# Nanobody mutations against a clostridial putative Se/S carrier protein-like domain-containing protein

Target sequence: MRADTYYMLSFESTHEAIAAQRRFKDRVPVCVMPTLRAVQAGCGISLRVEAQDAKKLKAAIPNGLEAGWRLFWVQGGAPVKIEAEDL

Starting nanobody, numbered sequentially like the target: QVQLQESGGGLVQAGGSLRLSCAASGSVSKIKAMGWYRQAPGKQRELLASILKSGNSWYADSVKDRFTISRDNAKNTVYLQINSLKPEDTAVYYCNSVILGPGGRPVEYWGQGTQVTVSS

Here is the predicted structure of the unmutated complex.
């Protein structure tokens, strides 16, 4: 059964979201999702990364998050802000 | 496999406080997150607070000014301090943990719950 926990990466602009999606192509499986309402972001779209792909995501951001990116652990619909080191 | 044991519930007057504890045993090194939920009769179980190994935490808006989650990593125990209690806080409080299981899939474990009853 698929768990209702995952990672969400939010952005300040749609341009940043699209650029991130392209950066992750063939490196990290990602899905576009609506940014969770509890998260204030400049962009209404975010990227979902399944929990089992955490290490692939970490490998794809070796220098950490870009400016304006925020990373969340989502549990029961609740976004907990985390840092790249928490992956 | 993780086992969770809650304690600290009971009967308390409105305005009072309780400290709930949740001791984890078993595969505790694999725990990614722990949290507290509650369920009142006839209502859906709701997430109140969550805490990661790092100490990063989250609170539901309904409780964030009255409840505090904390973690003692040496004891593998998570606490929920619940202050300024109101009759509407009456519920069974459940501890939850999330671990990464086979293939990195998240798996949830639950305690049996502890009753909190707030009298007016």
């Amino acid at each position: 059964m698929r768990a209702d926990t995952y990672y969400m990466l939010s952005f300040e602009s749609t341009h940043e979201a699209i650029a991130a999606q392209r950066r992750f192509k063939d490196r990290v499986p990602v899905c576009v999702m609506p940014t969770l309402r509890a998260v204030q972001a400049g962009c209404g779209i975010s990227l979902r990364v399944e929990a089992q792909d955490a290490k692939k995501l970490k490998a794809a951001i070796p220098n950490g998050l870009e400016a304006g990116w925020r990373l969340f652990w989502v549990q029961g619909g609740a976004p907990v802000k985390i840092e790249a080191e928490d992956l | 496999q993780v086992q969770l044991q809650e304690s600290g519930g009971g009967l308390v007057q409105a305005g009072g406080s309780l400290r709930l504890s949740c001791a984890a045993s078993g595969s505790v090194s694999k725990i990614k997150a722990m949290g507290w939920y509650r369920q009142a009769p006839g209502k859906q179980r709701e997430l109140l607070a969550s805490i990661l190994k790092s100490g990063n935490s989250w609170y539901a808006d309904s409780v964030k000014d009255r409840f505090t989650i904390s973690r003692d990593n040496a004891k593998n125990t998570v606490y929920l301090q619940i202050n300024s209690l109101k009759p509407e806080d009456t519920a069974v409080y459940y501890c939850n943990s999330v671990i990464l299981g086979p293939g990195g899939r998240p798996v949830e474990y639950w305690g049996q719950g502890t009753q909190v009853t707030v009298s007016s």

All structures and effects on binding described here come from computation, and none were measured experimentally.

## Round 1: G103Q+P106A

In the nanobody's CDR3, G103 grazed target Q52, while P106 packed against target T5 and A51. The pair was predicted to bind far worse than the starting design, which remained the reference. No reliable binding pose emerged. Glycine permits unusual backbone angles and proline restricts them, so either mutation may have altered the loop's shape.

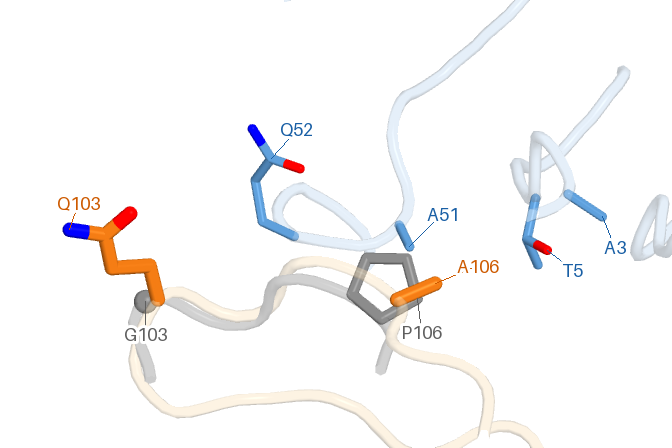
G103Q+P106A near target T5, A51 and Q52, with old side chains gray, new ones orange and target residues blue. The close-ups each come from a single predicted structure, whose polar contacts are dashed; only those that persist from model to model count as bonds in the text.

## Round 2: A33S

A33, in CDR1, lightly touched the target's strand residues W73 and Q75. Serine was predicted to strengthen binding, and this variant became the reference. S33 hydrogen-bonded to both residues, suggesting that a small hydroxyl could reach their polar groups without crowding them. Nanobody K32 gained packing on target Y7 and V98 on target T5, although nanobody S50 lost its hydrogen bond to Q75.

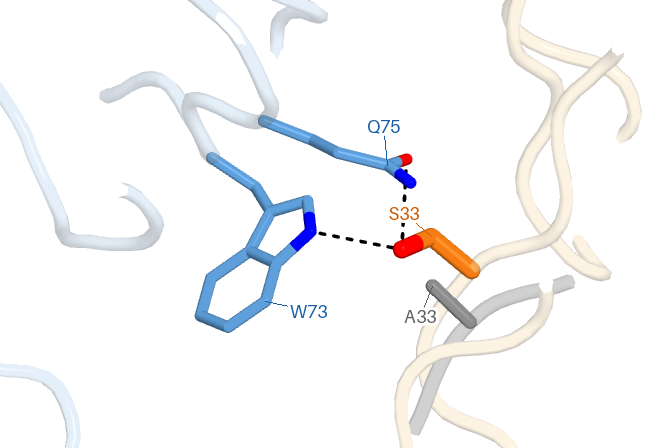
A33S beside target W73 and Q75.

## Round 3: V98L

V98, in CDR3, rested against target T5 and Q75. The calculation strongly disfavored leucine, and it was dropped. The complex could not be modelled with confidence. Both side chains are hydrophobic, so leucine's extra length or different branching was the likelier problem.

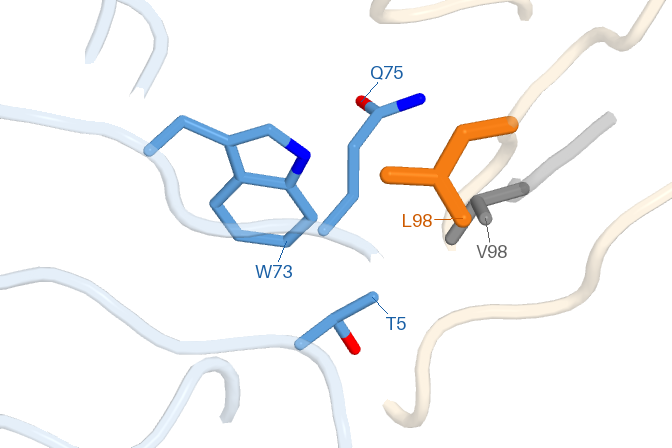
V98L with target T5, W73 and Q75.

## Round 4: K32F+L52K

K32 in CDR1 packed on target Y7 and W73 and hydrogen-bonded to Y7 and the D86 backbone. L52 in CDR2 packed on target V80. Together the mutations were predicted to be severely damaging and were discarded. No dependable pose was found. Phenylalanine cannot make lysine's side-chain hydrogen bonds, and K52 would bring charge to a hydrophobic contact, so either could have been responsible.

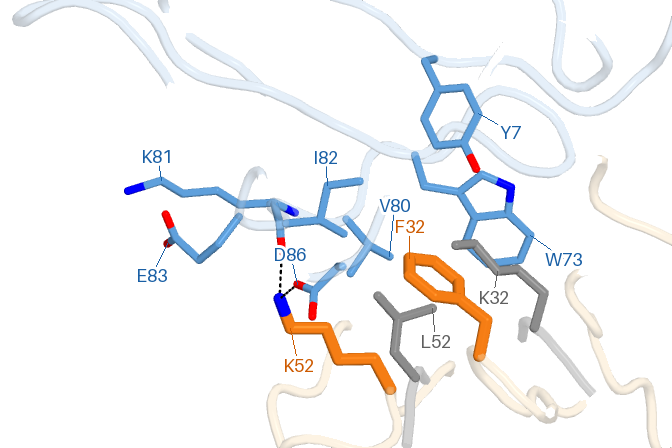
K32F+L52K among target Y7, W73, V80, I82 and D86.

## Round 5: S33M

The nanobody's S33 hydrogen-bonded to target W73 and Q75. With methionine, the design was predicted to bind much worse, so serine stayed. The model gave no trustworthy placement. Methionine lacks the hydroxyl and was probably too long for this site.

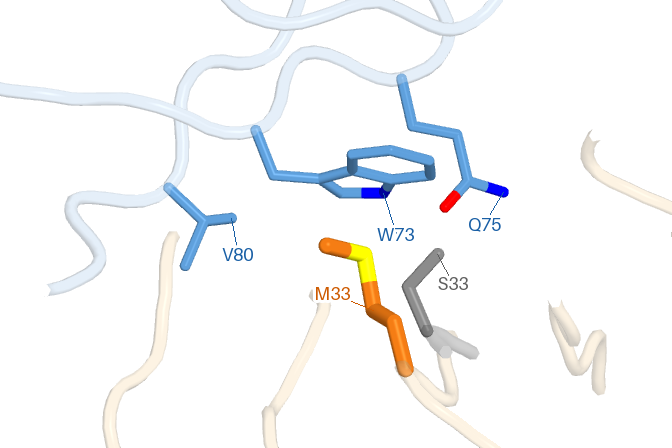
S33M near target W73, Q75 and V80.

## Round 6: N56I

N56, in CDR2, hydrogen-bonded to the backbone of target K81. Isoleucine was predicted to weaken binding and was not kept. It only brushed target V80, K81, I82 and D86, apparently a poor exchange for a bond to a strand backbone. Nanobody W58 gained packing on V80, but K32 lost its packing on Y7, S33 its bond to W73, and framework L47 its packing on target G76.

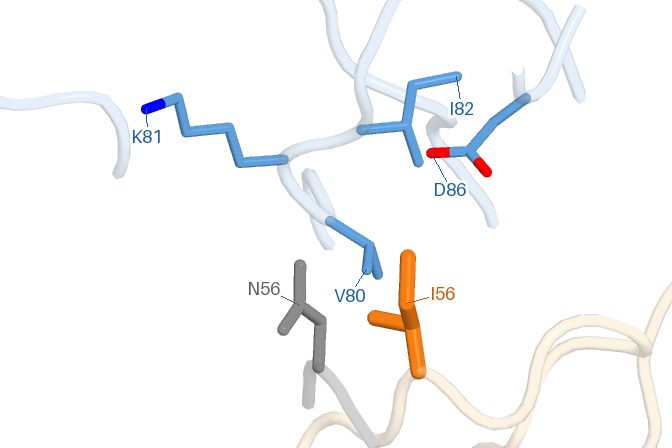
N56I alongside target V80, K81, I82 and D86.

## Round 7: S33A+V98L

Nanobody S33 bonded to target W73 and Q75, and V98 packed on target T5 and Q75. The combination was heavily disfavored by the calculation, leaving the reference unchanged. Its pose was uncertain, as with V98L alone, so restoring the smaller alanine evidently did not accommodate leucine.

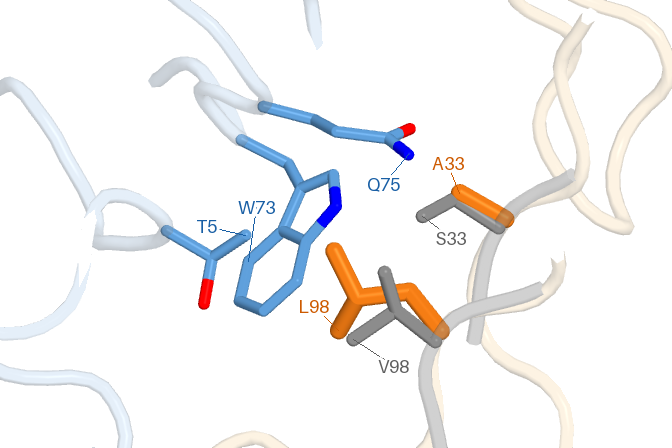
S33A+V98L laid onto the reference pose, with target T5, W73 and Q75.

## Round 8: V98H+R105Y

Within CDR3, V98 contacted target T5 and Q75, and R105 skimmed target Q52. This variant was predicted to bind far worse and was set aside. H98 kept valine's partners, Y105 packed on Q52, and nanobody S50 regained its bond to Q75. However, nanobody G104 lost its backbone hydrogen bond to Q52, and L47 its packing on G76. Those losses may have outweighed the gains, though neither mutation was tested alone.

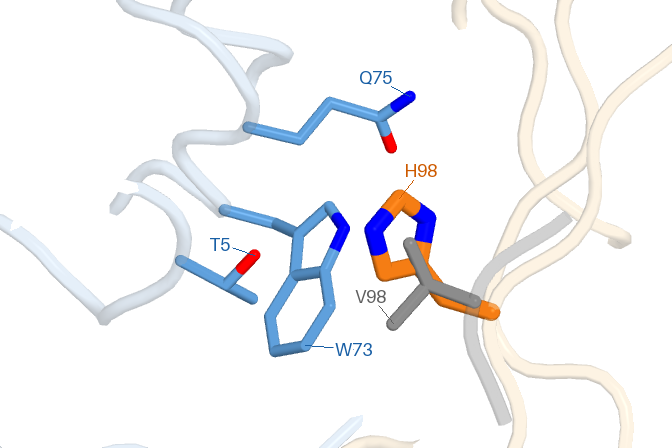
V98H beside target T5, W73 and Q75.

## Round 9: L52K+P106T

Nanobody L52 lay against target V80, and P106 against target T5 and A51. The mutations were predicted to weaken binding sharply, and neither was retained. No convincing pose resulted. A charge beside V80 and a less rigid CDR3 were both plausible causes.

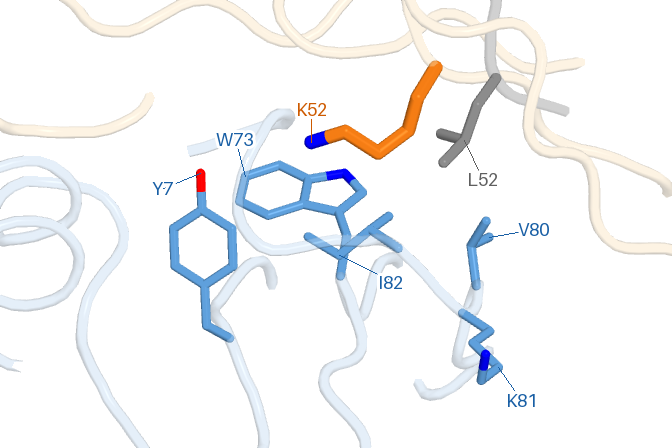
L52K near target W73, V80 and I82.

## Round 10: V98A

The nanobody's V98 packed against target T5 and Q75. Alanine was predicted to be very damaging, so valine remained. A98 made only glancing contact with W73 and Q75. With leucine also disfavored, this position appeared to need valine's particular size and shape.

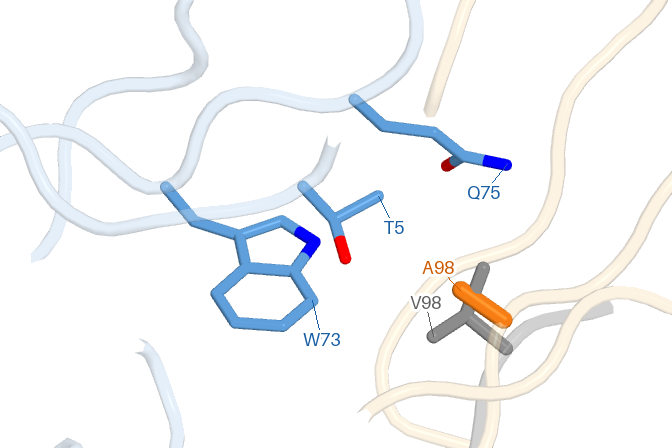
V98A with target T5, W73 and Q75.

## Round 11: G104R+P106S

In CDR3, G104 shared a backbone-to-backbone hydrogen bond with target Q52, and P106 packed on target T5 and A51. The calculation strongly disfavored the pair, and the reference stood. As in the other rounds replacing P106, no reliable pose emerged. This suggested a role for the proline, but it was never mutated alone.

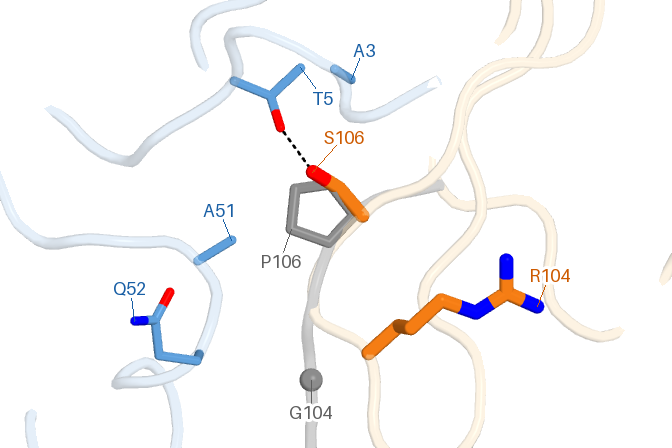
G104R+P106S near target A3, T5, A51 and Q52.

## Round 12: S33R+V98L

Nanobody S33 hydrogen-bonded to target W73 and Q75, while V98 rested on target T5 and Q75. The double mutant was predicted to bind much worse and was dropped. Its placement was unresolved. V98L had done as much alone, so arginine's own effect was unknown.

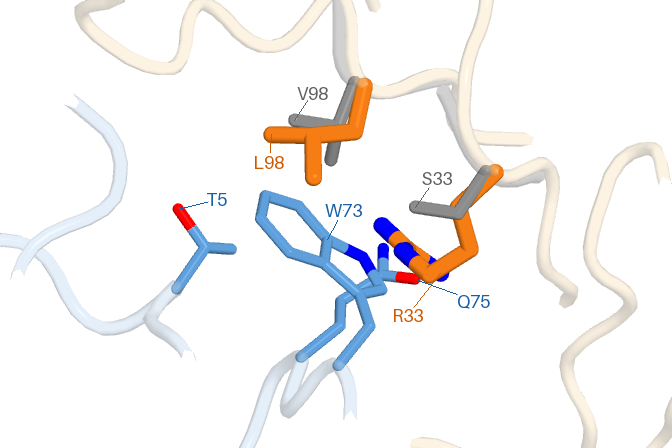
S33R+V98L laid onto the reference pose, with target T5, W73 and Q75.

## Round 13: G35A+L52I

G35 in CDR1 had no consistent target contact, and L52 in CDR2 packed on target V80. The pair was predicted to be advantageous and became the new reference. A35 lightly touched Q75, while I52 packed on both V80 and I82. Isoleucine may have fitted this hydrophobic patch better, and alanine may have steadied the nanobody's backbone, but their contributions could not be separated.

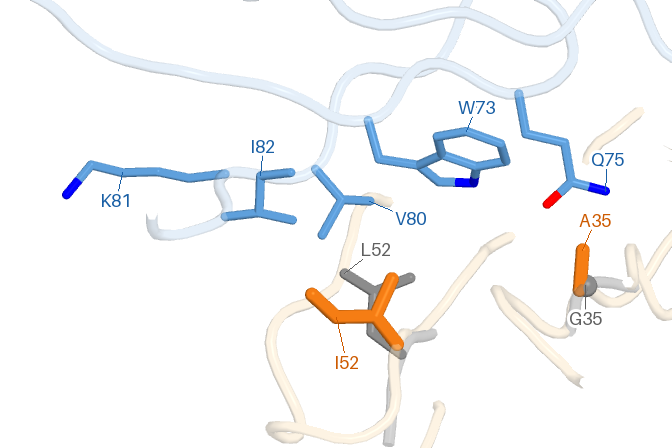
G35A+L52I with target Q75, V80 and I82.

## Round 14: S33I

Nanobody S33 still hydrogen-bonded to target W73 and Q75. Isoleucine was predicted to weaken binding greatly and was not adopted. I33 packed on W73 and V80 but lost both bonds. Neighboring K32 also lost its hydrogen bond to Y7 and its packing on Y7 and W73, suggesting that the added bulk displaced it.

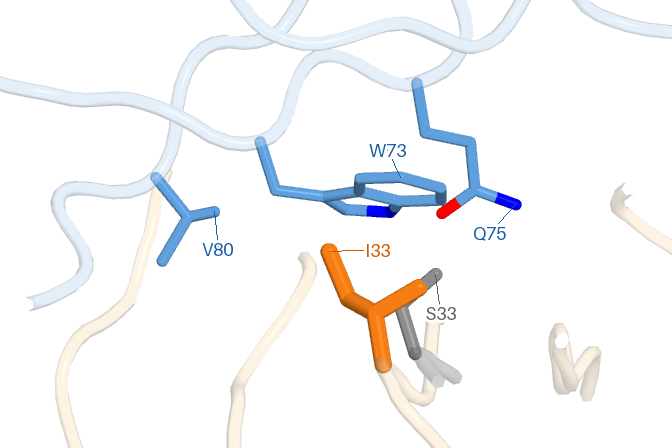
S33I against target W73, Q75 and V80.

## Round 15: S50G

S50, in CDR2, made marginal contact with target Q75, A78 and V80. The glycine variant was predicted to bind worse and was discarded. G50 had no persistent target contact, although nanobody S33 gained packing on W73. Removing the side chain probably left a gap.

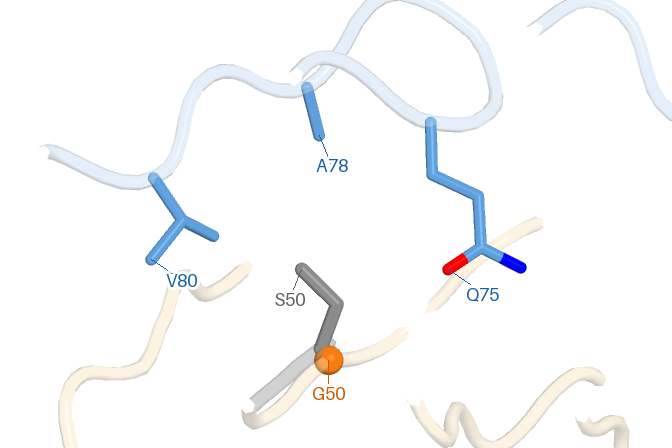
S50G facing target Q75, A78 and V80.

## Round 16: S50L

Nanobody S50 again only brushed target Q75, A78 and V80. The calculation favored leucine, and this variant became the reference. L50 packed on all three, apparently filling a partly hydrophobic space that serine and glycine left open. Framework Y37 gained a hydrogen bond to Q75 and S33 gained packing on W73, while V98 lost its packing on T5 and Q75.

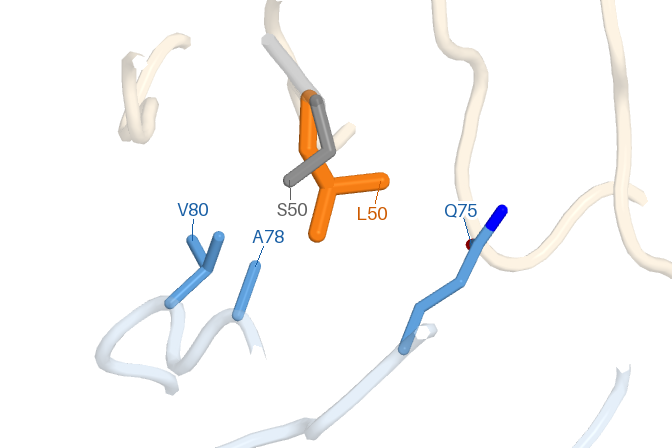
S50L beside target Q75, A78 and V80.

## Round 17: S33I+G104Y

Nanobody S33 packed on target W73 and bonded to W73 and Q75, while G104 made its backbone bond to target Q52. The pair was predicted to bind far worse and was not kept. Y104 preserved that bond, packed on target Q52 and K55, and hydrogen-bonded to K55. Nanobody W58 and L100 gained packing on P79 and W73, respectively. However, I33 retained only its W73 packing, K32 lost its bond to Y7, and nanobody E108 lost its packing on target R2. Given round 14, S33I was the likely cause, leaving tyrosine's own effect open.

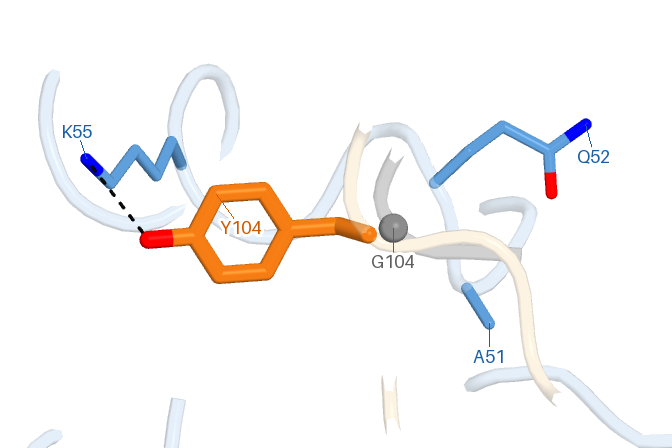
G104Y near target A51, Q52 and K55.

## The final design

The best design came from round 16 and carried A33S+G35A+S50L+L52I. It had a confidently modelled interface and was predicted to bind far better than the starting nanobody.

Final sequence: QVQLQESGGGLVQAGGSLRLSCAASGSVSKIKSMAWYRQAPGKQRELLALIIKSGNSWYADSVKDRFTISRDNAKNTVYLQINSLKPEDTAVYYCNSVILGPGGRPVEYWGQGTQVTVSS

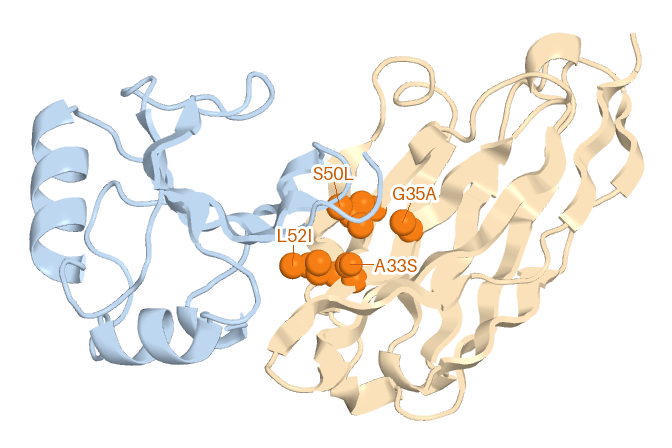
The final complex, with the target pale blue, the nanobody pale orange and the mutated side chains as orange spheres.

## What the predictions favor

The modelled interface centered on the target strands bearing W73, Q75 and V80. The predictions favor a small hydrogen-bonding serine at nanobody position 33, facing W73 and Q75, with Y37 and N96 also bonding to Q75. Around target A78, V80 and I82 they favor branched hydrophobic side chains: leucine at 50 and isoleucine at 52, the latter tested only alongside A35. Position 98, which finally packed on W73, did best as valine, and position 56 as an asparagine bonded to the K81 backbone.

The final model also retained K32 against target Y7, W73 and D86, the G104 backbone bond to Q52, and P106 against T5 and A51. These are reasonable to preserve, though none was mutated alone.

The predictions argue against bulky hydrophobic residues at 33, leucine or alanine at 98, glycine at 50 and isoleucine at 56. Lysine at 52 is also suspect, although it appeared only in pairs.